# A nanobody interface on ribosomal protein bS6m

The target is bS6m from the yeast Ogataea, a protein of the small subunit of the mitochondrial ribosome. The site spans a helical face, the neighbouring strands and a nearby loop. All structures and outcomes described here are predicted by a model, and none has been measured.

Target sequence: MLYELAAIARVANPLAAHVEAKELATTLGKMIIRNNGVVREVIGLGLKPLPKIFKKAGERHFQGSHFVILFDSSSAVQREILRSLKNDPRVIRSFLTKVDDSKNYNAGSSVTRAIKAIKEHGYEKSIPL

Starting nanobody sequence: DVQLQESGGGLVQAGGSLRLSCAASGSISDFLEMGWWRQAPGKEREFVARIFDREHIYLADSVKGRFTISIDSAENTLALQMNRLKPEDTAVYYCFAIDLERYWGQGTQVTVSS

Numbering runs sequentially along each chain and follows no antibody scheme. On the target, the helical face runs from His18 to Ile33, the strands supply Val38 to Gly44 and Phe67, and the loop supplies Tyr105. Substitutions are always in the binder, and each trial is built on and compared with the running best, initially the starting design.

## CDR2 against the helix and adjacent strand

Trial 1 makes the substitution F52L, and computed binding goes down sharply. The binder's Phe52 lies against target Gly29, Ile33 and Val39, whereas the leucine variant cannot be placed reliably. Glycine leaves room on a helix surface, which a flat ring plausibly fills better than a branched side chain.

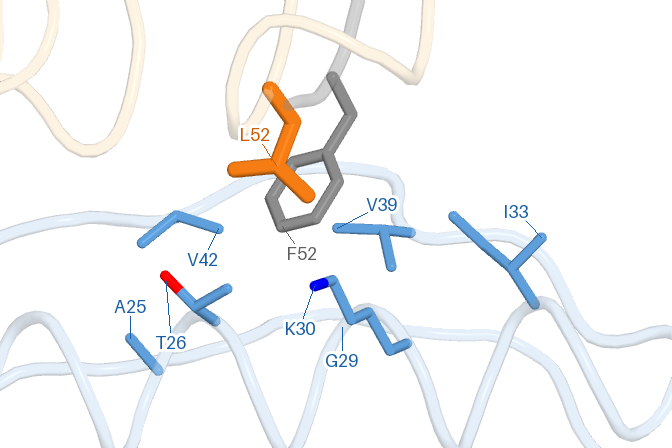
F52L near target Gly29, Ile33 and Val39, with the old side chain in gray, the new one in orange and target residues in blue. Dashes in these pictures mark polar contacts in a single prediction; only those that persist from model to model count as bonds in the text.

Trial 2 combines D53S and Y58H and ranks worse. The binder's Asp53 forms a salt bridge with target Lys30, while serine only grazes Thr26 and Lys30. Its Tyr58 rests on target Val38 and hydrogen-bonds to the Val39 backbone, while histidine makes no lasting contact. New interactions, including salt bridges from binder Glu55 to target Lys30 and Arg34, do not compensate, and either substitution could be responsible.

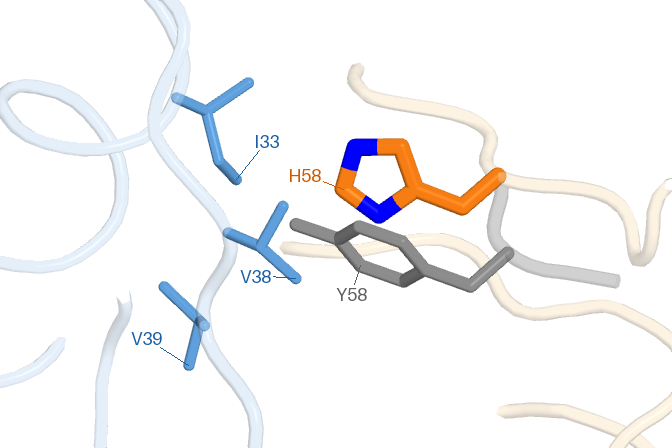
Y58H beside target Ile33, Val38 and Val39.

In trial 3, Y58L alone decreases predicted affinity. Leucine gives up the contacts with target Val38 and Val39 and just brushes Arg40. It has no hydroxyl to offer the backbone, so hydrophobic character alone seems insufficient here.

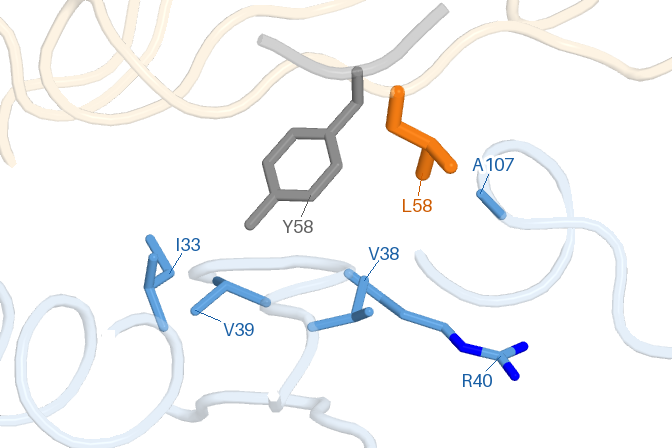
Y58L with target Val38, Val39 and Arg40.

Trial 4, Y58K, is predicted to weaken binding greatly. The model finds no dependable arrangement of the complex. A flexible, positively charged side chain is probably a poor replacement for a ring lying on target Val38.

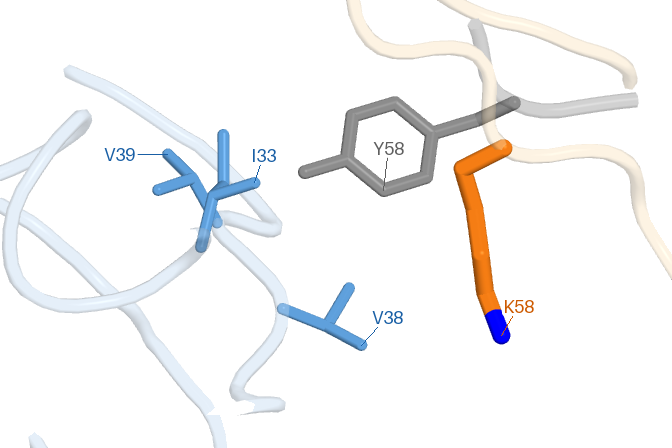
Y58K near target Ile33, Val38 and Val39.

With F52M in trial 5, the design ranks far worse. Its placement is uncertain, so no new contacts can be assigned. Methionine, like leucine, is nonpolar, which suggests that the patch at target Gly29, Ile33 and Val39 favors the ring's shape as well as its hydrophobicity.

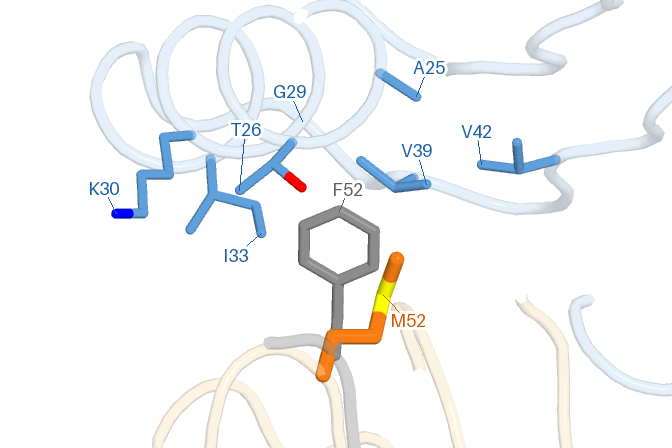
F52M laid onto the earlier design's pose, near target Gly29, Ile33 and Val39.

Trial 6 tests D53E, and computed binding goes down. Glutamate touches target Thr26 and Lys30 but loses the salt bridge to Lys30, while binder Arg50 gains a hydrogen bond to the target's Arg40 backbone. The charge is unchanged, so the extra methylene probably misplaces the carboxylate.

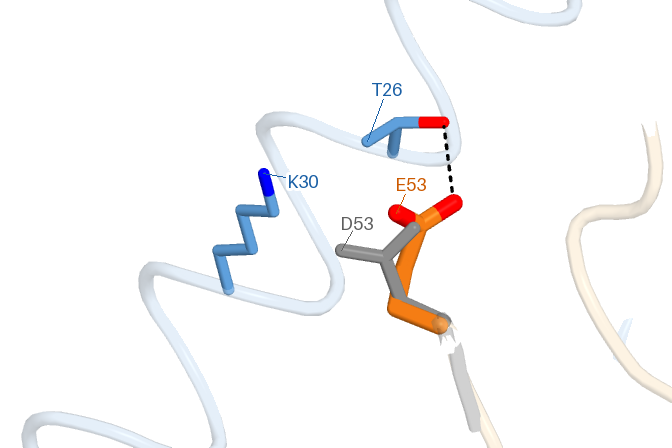
D53E beside target Thr26 and Lys30.

Trial 7 introduces H56Y, and predicted affinity increases. Histidine contacts only target Ile33, whereas tyrosine also lies against Arg34 and hydrogen-bonds to it. Binder Phe52 and Asp53 gain packing along the helix, although Tyr58 slips off target Val38. The larger ring appears to cover this end of the helix more fully, and Tyr56 is carried forward.

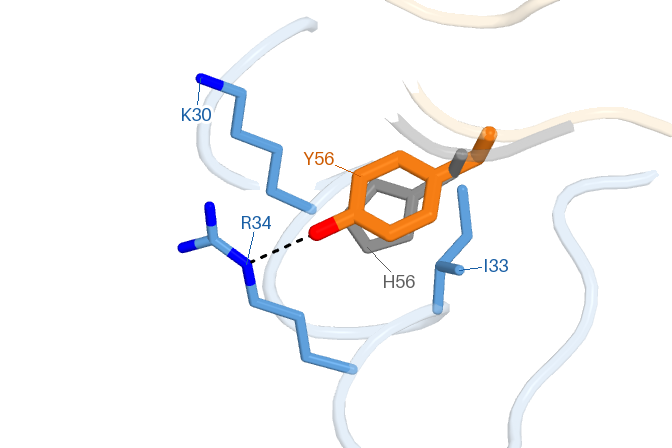
H56Y with target Lys30, Ile33 and Arg34.

## CDR3 and the flanking contacts

Trial 8 pairs R50F with L100S and ranks far worse. In the running best, binder Arg50 hydrogen-bonds to the target's Val39 backbone, and Leu100 rests against target Ala21 and Lys22 while pairing with Gly44 through the backbone. The variant has no trustworthy docked structure. Serine offers little nonpolar surface and phenylalanine cannot replace arginine's hydrogen bond, but the two effects cannot be separated.

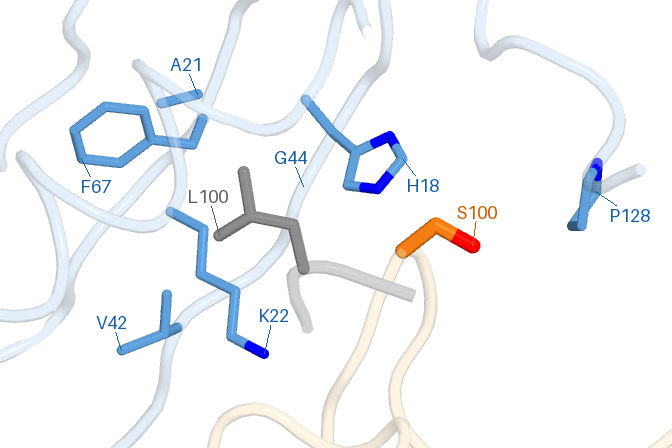
L100S near target Ala21, Lys22, Gly44 and Phe67.

In trial 9, E33I and L100F together are predicted to strengthen binding. Binder Glu33 has no persistent partner, whereas isoleucine meets target Glu41. Phe100 keeps the backbone hydrogen bond to target Gly44 and extends the packing from Ala21 and Lys22 to His18, Ala25, Val42, Gly44 and Phe67. The binder shifts, restoring Tyr58 to target Val38 and ending the packing of Tyr56 against Arg34. Better filling between helix and strand may contribute, as may removal of an acid near Glu41. Both substitutions enter the running best.

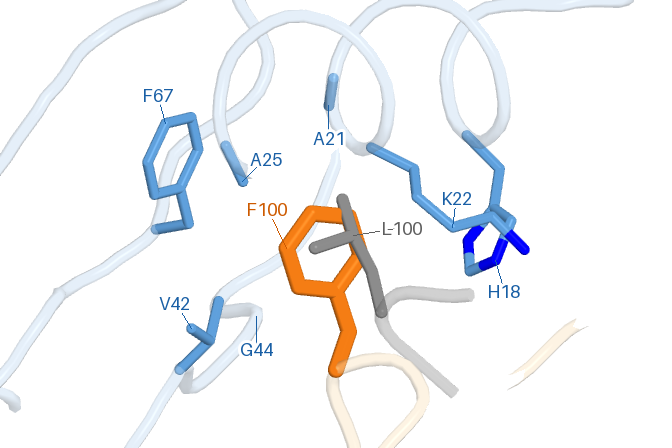
L100F among target His18, Ala21, Lys22, Ala25, Val42, Gly44 and Phe67.

Trial 10 combines Y58G and R102Y, and predicted affinity decreases steeply. Glycine removes the ring lying on target Val38, and tyrosine removes the charge with which binder Arg102 pairs with target Glu41. The resulting complex is too uncertain to interpret, and either loss could matter.

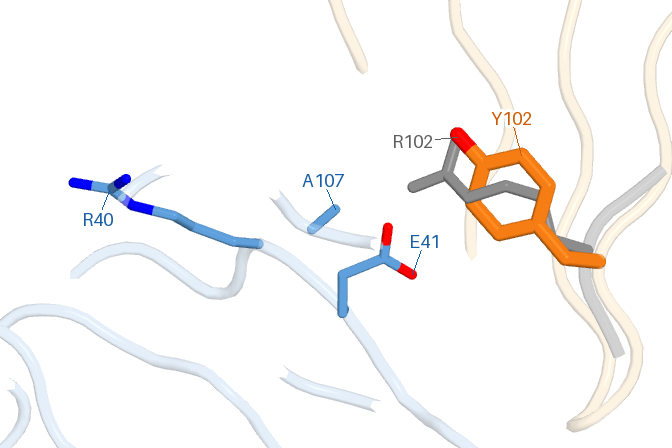
R102Y laid onto the earlier design's pose, near target Arg40 and Glu41.

For Y58W, in trial 11, computed binding goes down. Tryptophan retains target Val38 and also reaches target Ile33, but hydrogen bonds disappear elsewhere: binder Arg50 to the Val39 backbone, Tyr56 to Arg34, and Asp99 to His18. The bulkier ring may disturb the fit of the surrounding loops.

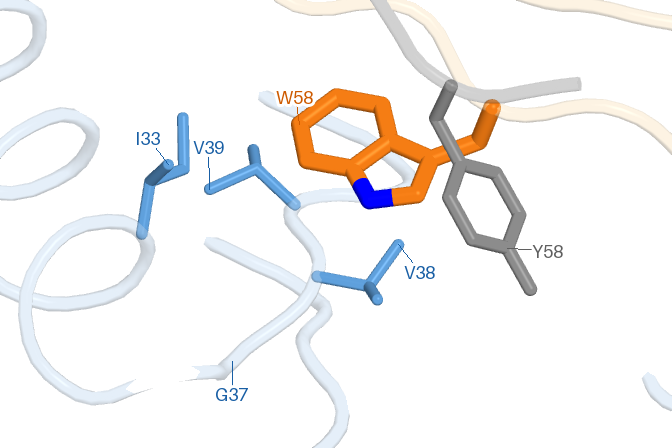
Y58W beside target Ile33, Val38 and Val39.

Trial 12, with D53Y and F100V, ranks far worse. The model cannot settle on a binding position. Tyrosine lacks the charge to pair with target Lys30, and valine is probably too short to span the pocket from target His18 to Phe67, though their separate costs are unknown.

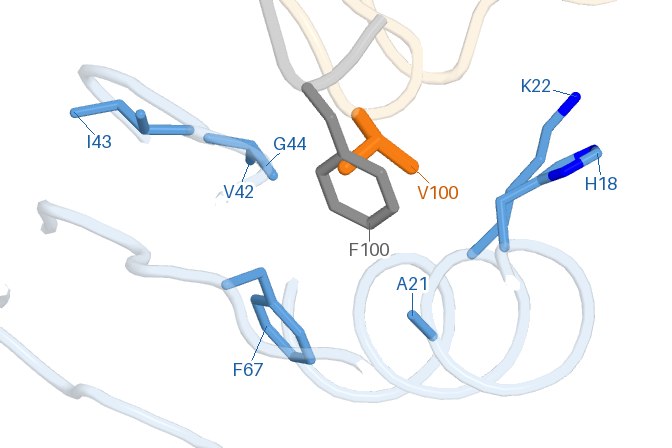
F100V near target His18, Ala21, Lys22, Val42 and Phe67.

Trial 13 makes D30E and F100L, which together are predicted to weaken binding. Binder Glu30 keeps the backbone hydrogen bond that Asp30 makes to target Lys22 and adds a salt bridge to it. Leu100 retains the Gly44 hydrogen bond, but its packing shrinks to target Ala21 and Lys22. Binder Leu32 and Asp99 lose their hold on Lys22, and Asp99 also releases His18. The result is consistent with a preference for phenylalanine at position 100, without isolating it.

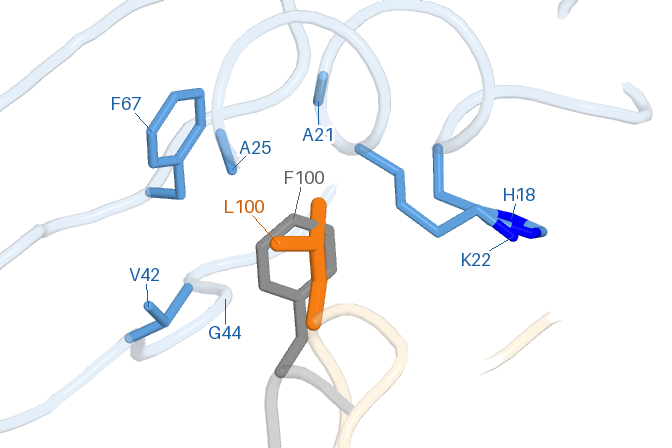
F100L with target His18, Ala21, Lys22, Ala25, Val42 and Phe67.

## The strand around target Arg40

Trial 14 introduces R50E and I57P, and computed binding goes up. Binder Arg50 hydrogen-bonds to the target's Val39 backbone and lies against Arg40, while glutamate only skims Val38 and Val39. Neither isoleucine nor proline at position 57 holds a target contact. Elsewhere, binder Ile33 moves from target Glu41 to Val39, Ile98 gains Val42, and Arg102 gains a hydrogen bond to the Arg40 backbone, while Tyr56 loses its bond to Arg34.

The substituted residues' own contacts do not explain the gain. Removing a positive charge near target Arg40 may help, or proline may stiffen CDR2. Both substitutions are carried forward.

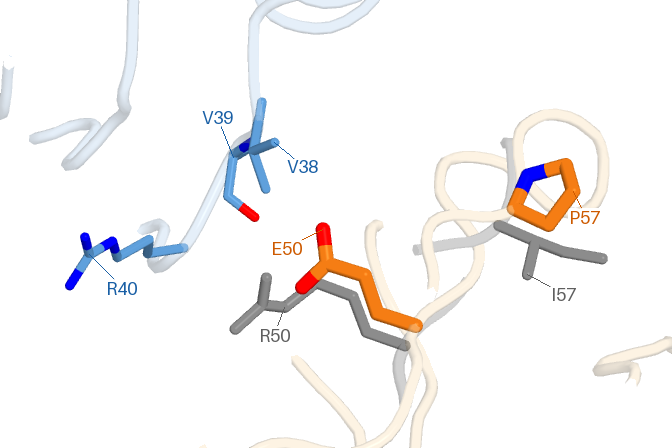
R50E and I57P, shown with target Val38, Val39 and Arg40.

Trial 15 applies the reversions E50R and Y56H and ranks far worse. Arg50 lies against target Arg40 and hydrogen-bonds to its backbone, and His56 keeps target Ile33 but loses the Lys30 contact that tyrosine makes. Binder Ile33 returns from target Val39 to Glu41, and Ile98 loses Glu41 and Val42. Trial 7 suggests that giving up tyrosine accounts for some of the cost.

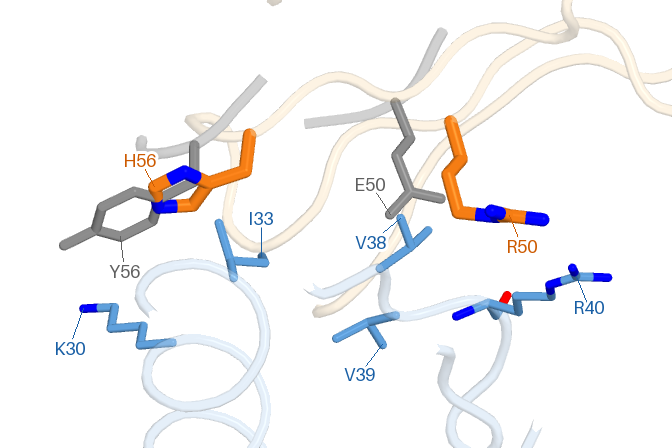
E50R and Y56H with target Lys30, Ile33, Val39 and Arg40.

In trial 16, R102N alone greatly decreases predicted affinity. Binder Arg102 forms a salt bridge with target Glu41 and a hydrogen bond to the Arg40 backbone, and with asparagine no reliable complex emerges. A short, neutral side chain presumably lacks the reach and charge for this role.

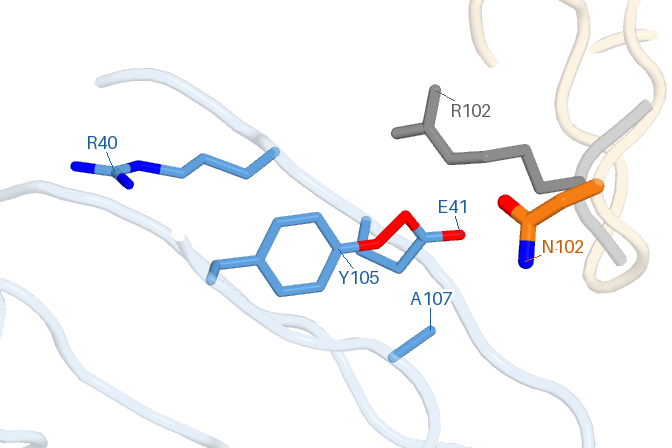
R102N laid onto the earlier design's pose, near target Arg40, Glu41 and Tyr105.

Trial 17 combines E50R and D53L, and computed binding goes down sharply. Arg50 again engages target Arg40, and binder Ile33 again trades Val39 for Glu41. Leu53 touches target Thr26 and Lys30 but cannot form a salt bridge, and binder Leu32 and Phe52 both lose Thr26. Because each return to Arg50 comes with another substitution, its own cost remains unresolved.

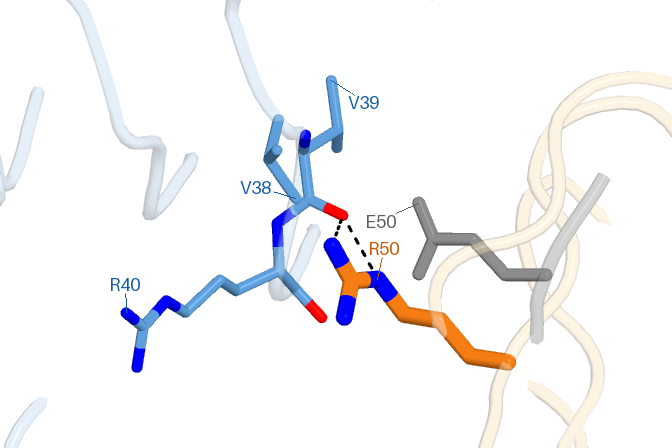
E50R beside target Val38, Val39 and Arg40.

## The complete interface

The overall best is the design from trial 14, which carries E33I, R50E, H56Y, I57P and L100F. It ranks far better than the starting design, and its interface is predicted with confidence.

Final nanobody sequence: DVQLQESGGGLVQAGGSLRLSCAASGSISDFLIMGWWRQAPGKEREFVAEIFDREYPYLADSVKGRFTISIDSAENTLALQMNRLKPEDTAVYYCFAIDFERYWGQGTQVTVSS

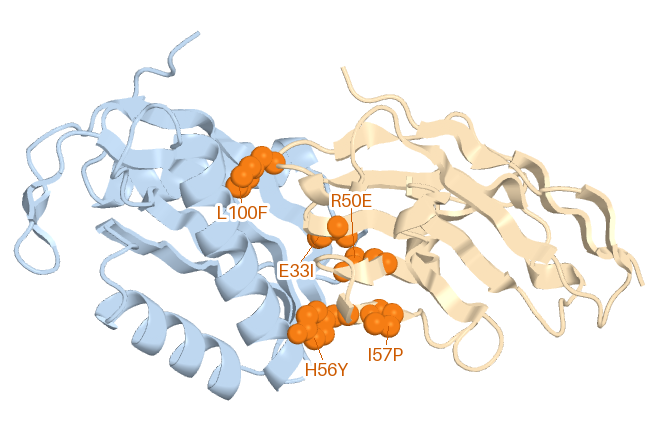
The final complex, with the target in pale blue, the binder in pale orange and side chains that differ from the start as orange spheres.

The predictions favor aromatic side chains over the target's nonpolar patches. Binder Phe52 covers target Thr26, Gly29, Ile33 and Val39, Tyr56 lies along Lys30 and Ile33, and Tyr58 rests on Val38. Phe100 fills the space between helix and strands and hydrogen-bonds to Gly44 through its backbone, although its benefit is only seen alongside other changes. Binder Leu32, Ile33 and Ile98 add aliphatic packing between these rings.

The favored charged residues match both the sign and the reach of their partners: binder Asp53 for target Lys30, and Arg102 for target Glu41 and the Arg40 backbone. Binder Asp99 also pairs with target Lys22, though it is never varied. Glu50 and Pro57 are favored as a pair, for reasons that remain uncertain.

The predictions argue against leucine or methionine at binder position 52, every tested replacement for Tyr58, even glutamate in place of Asp53, and loss of the arginine at 102. With less certainty, they also disfavor smaller side chains at 100 and a return to arginine at 50. An added contact is not enough in itself, since several variants gain one and still rank worse.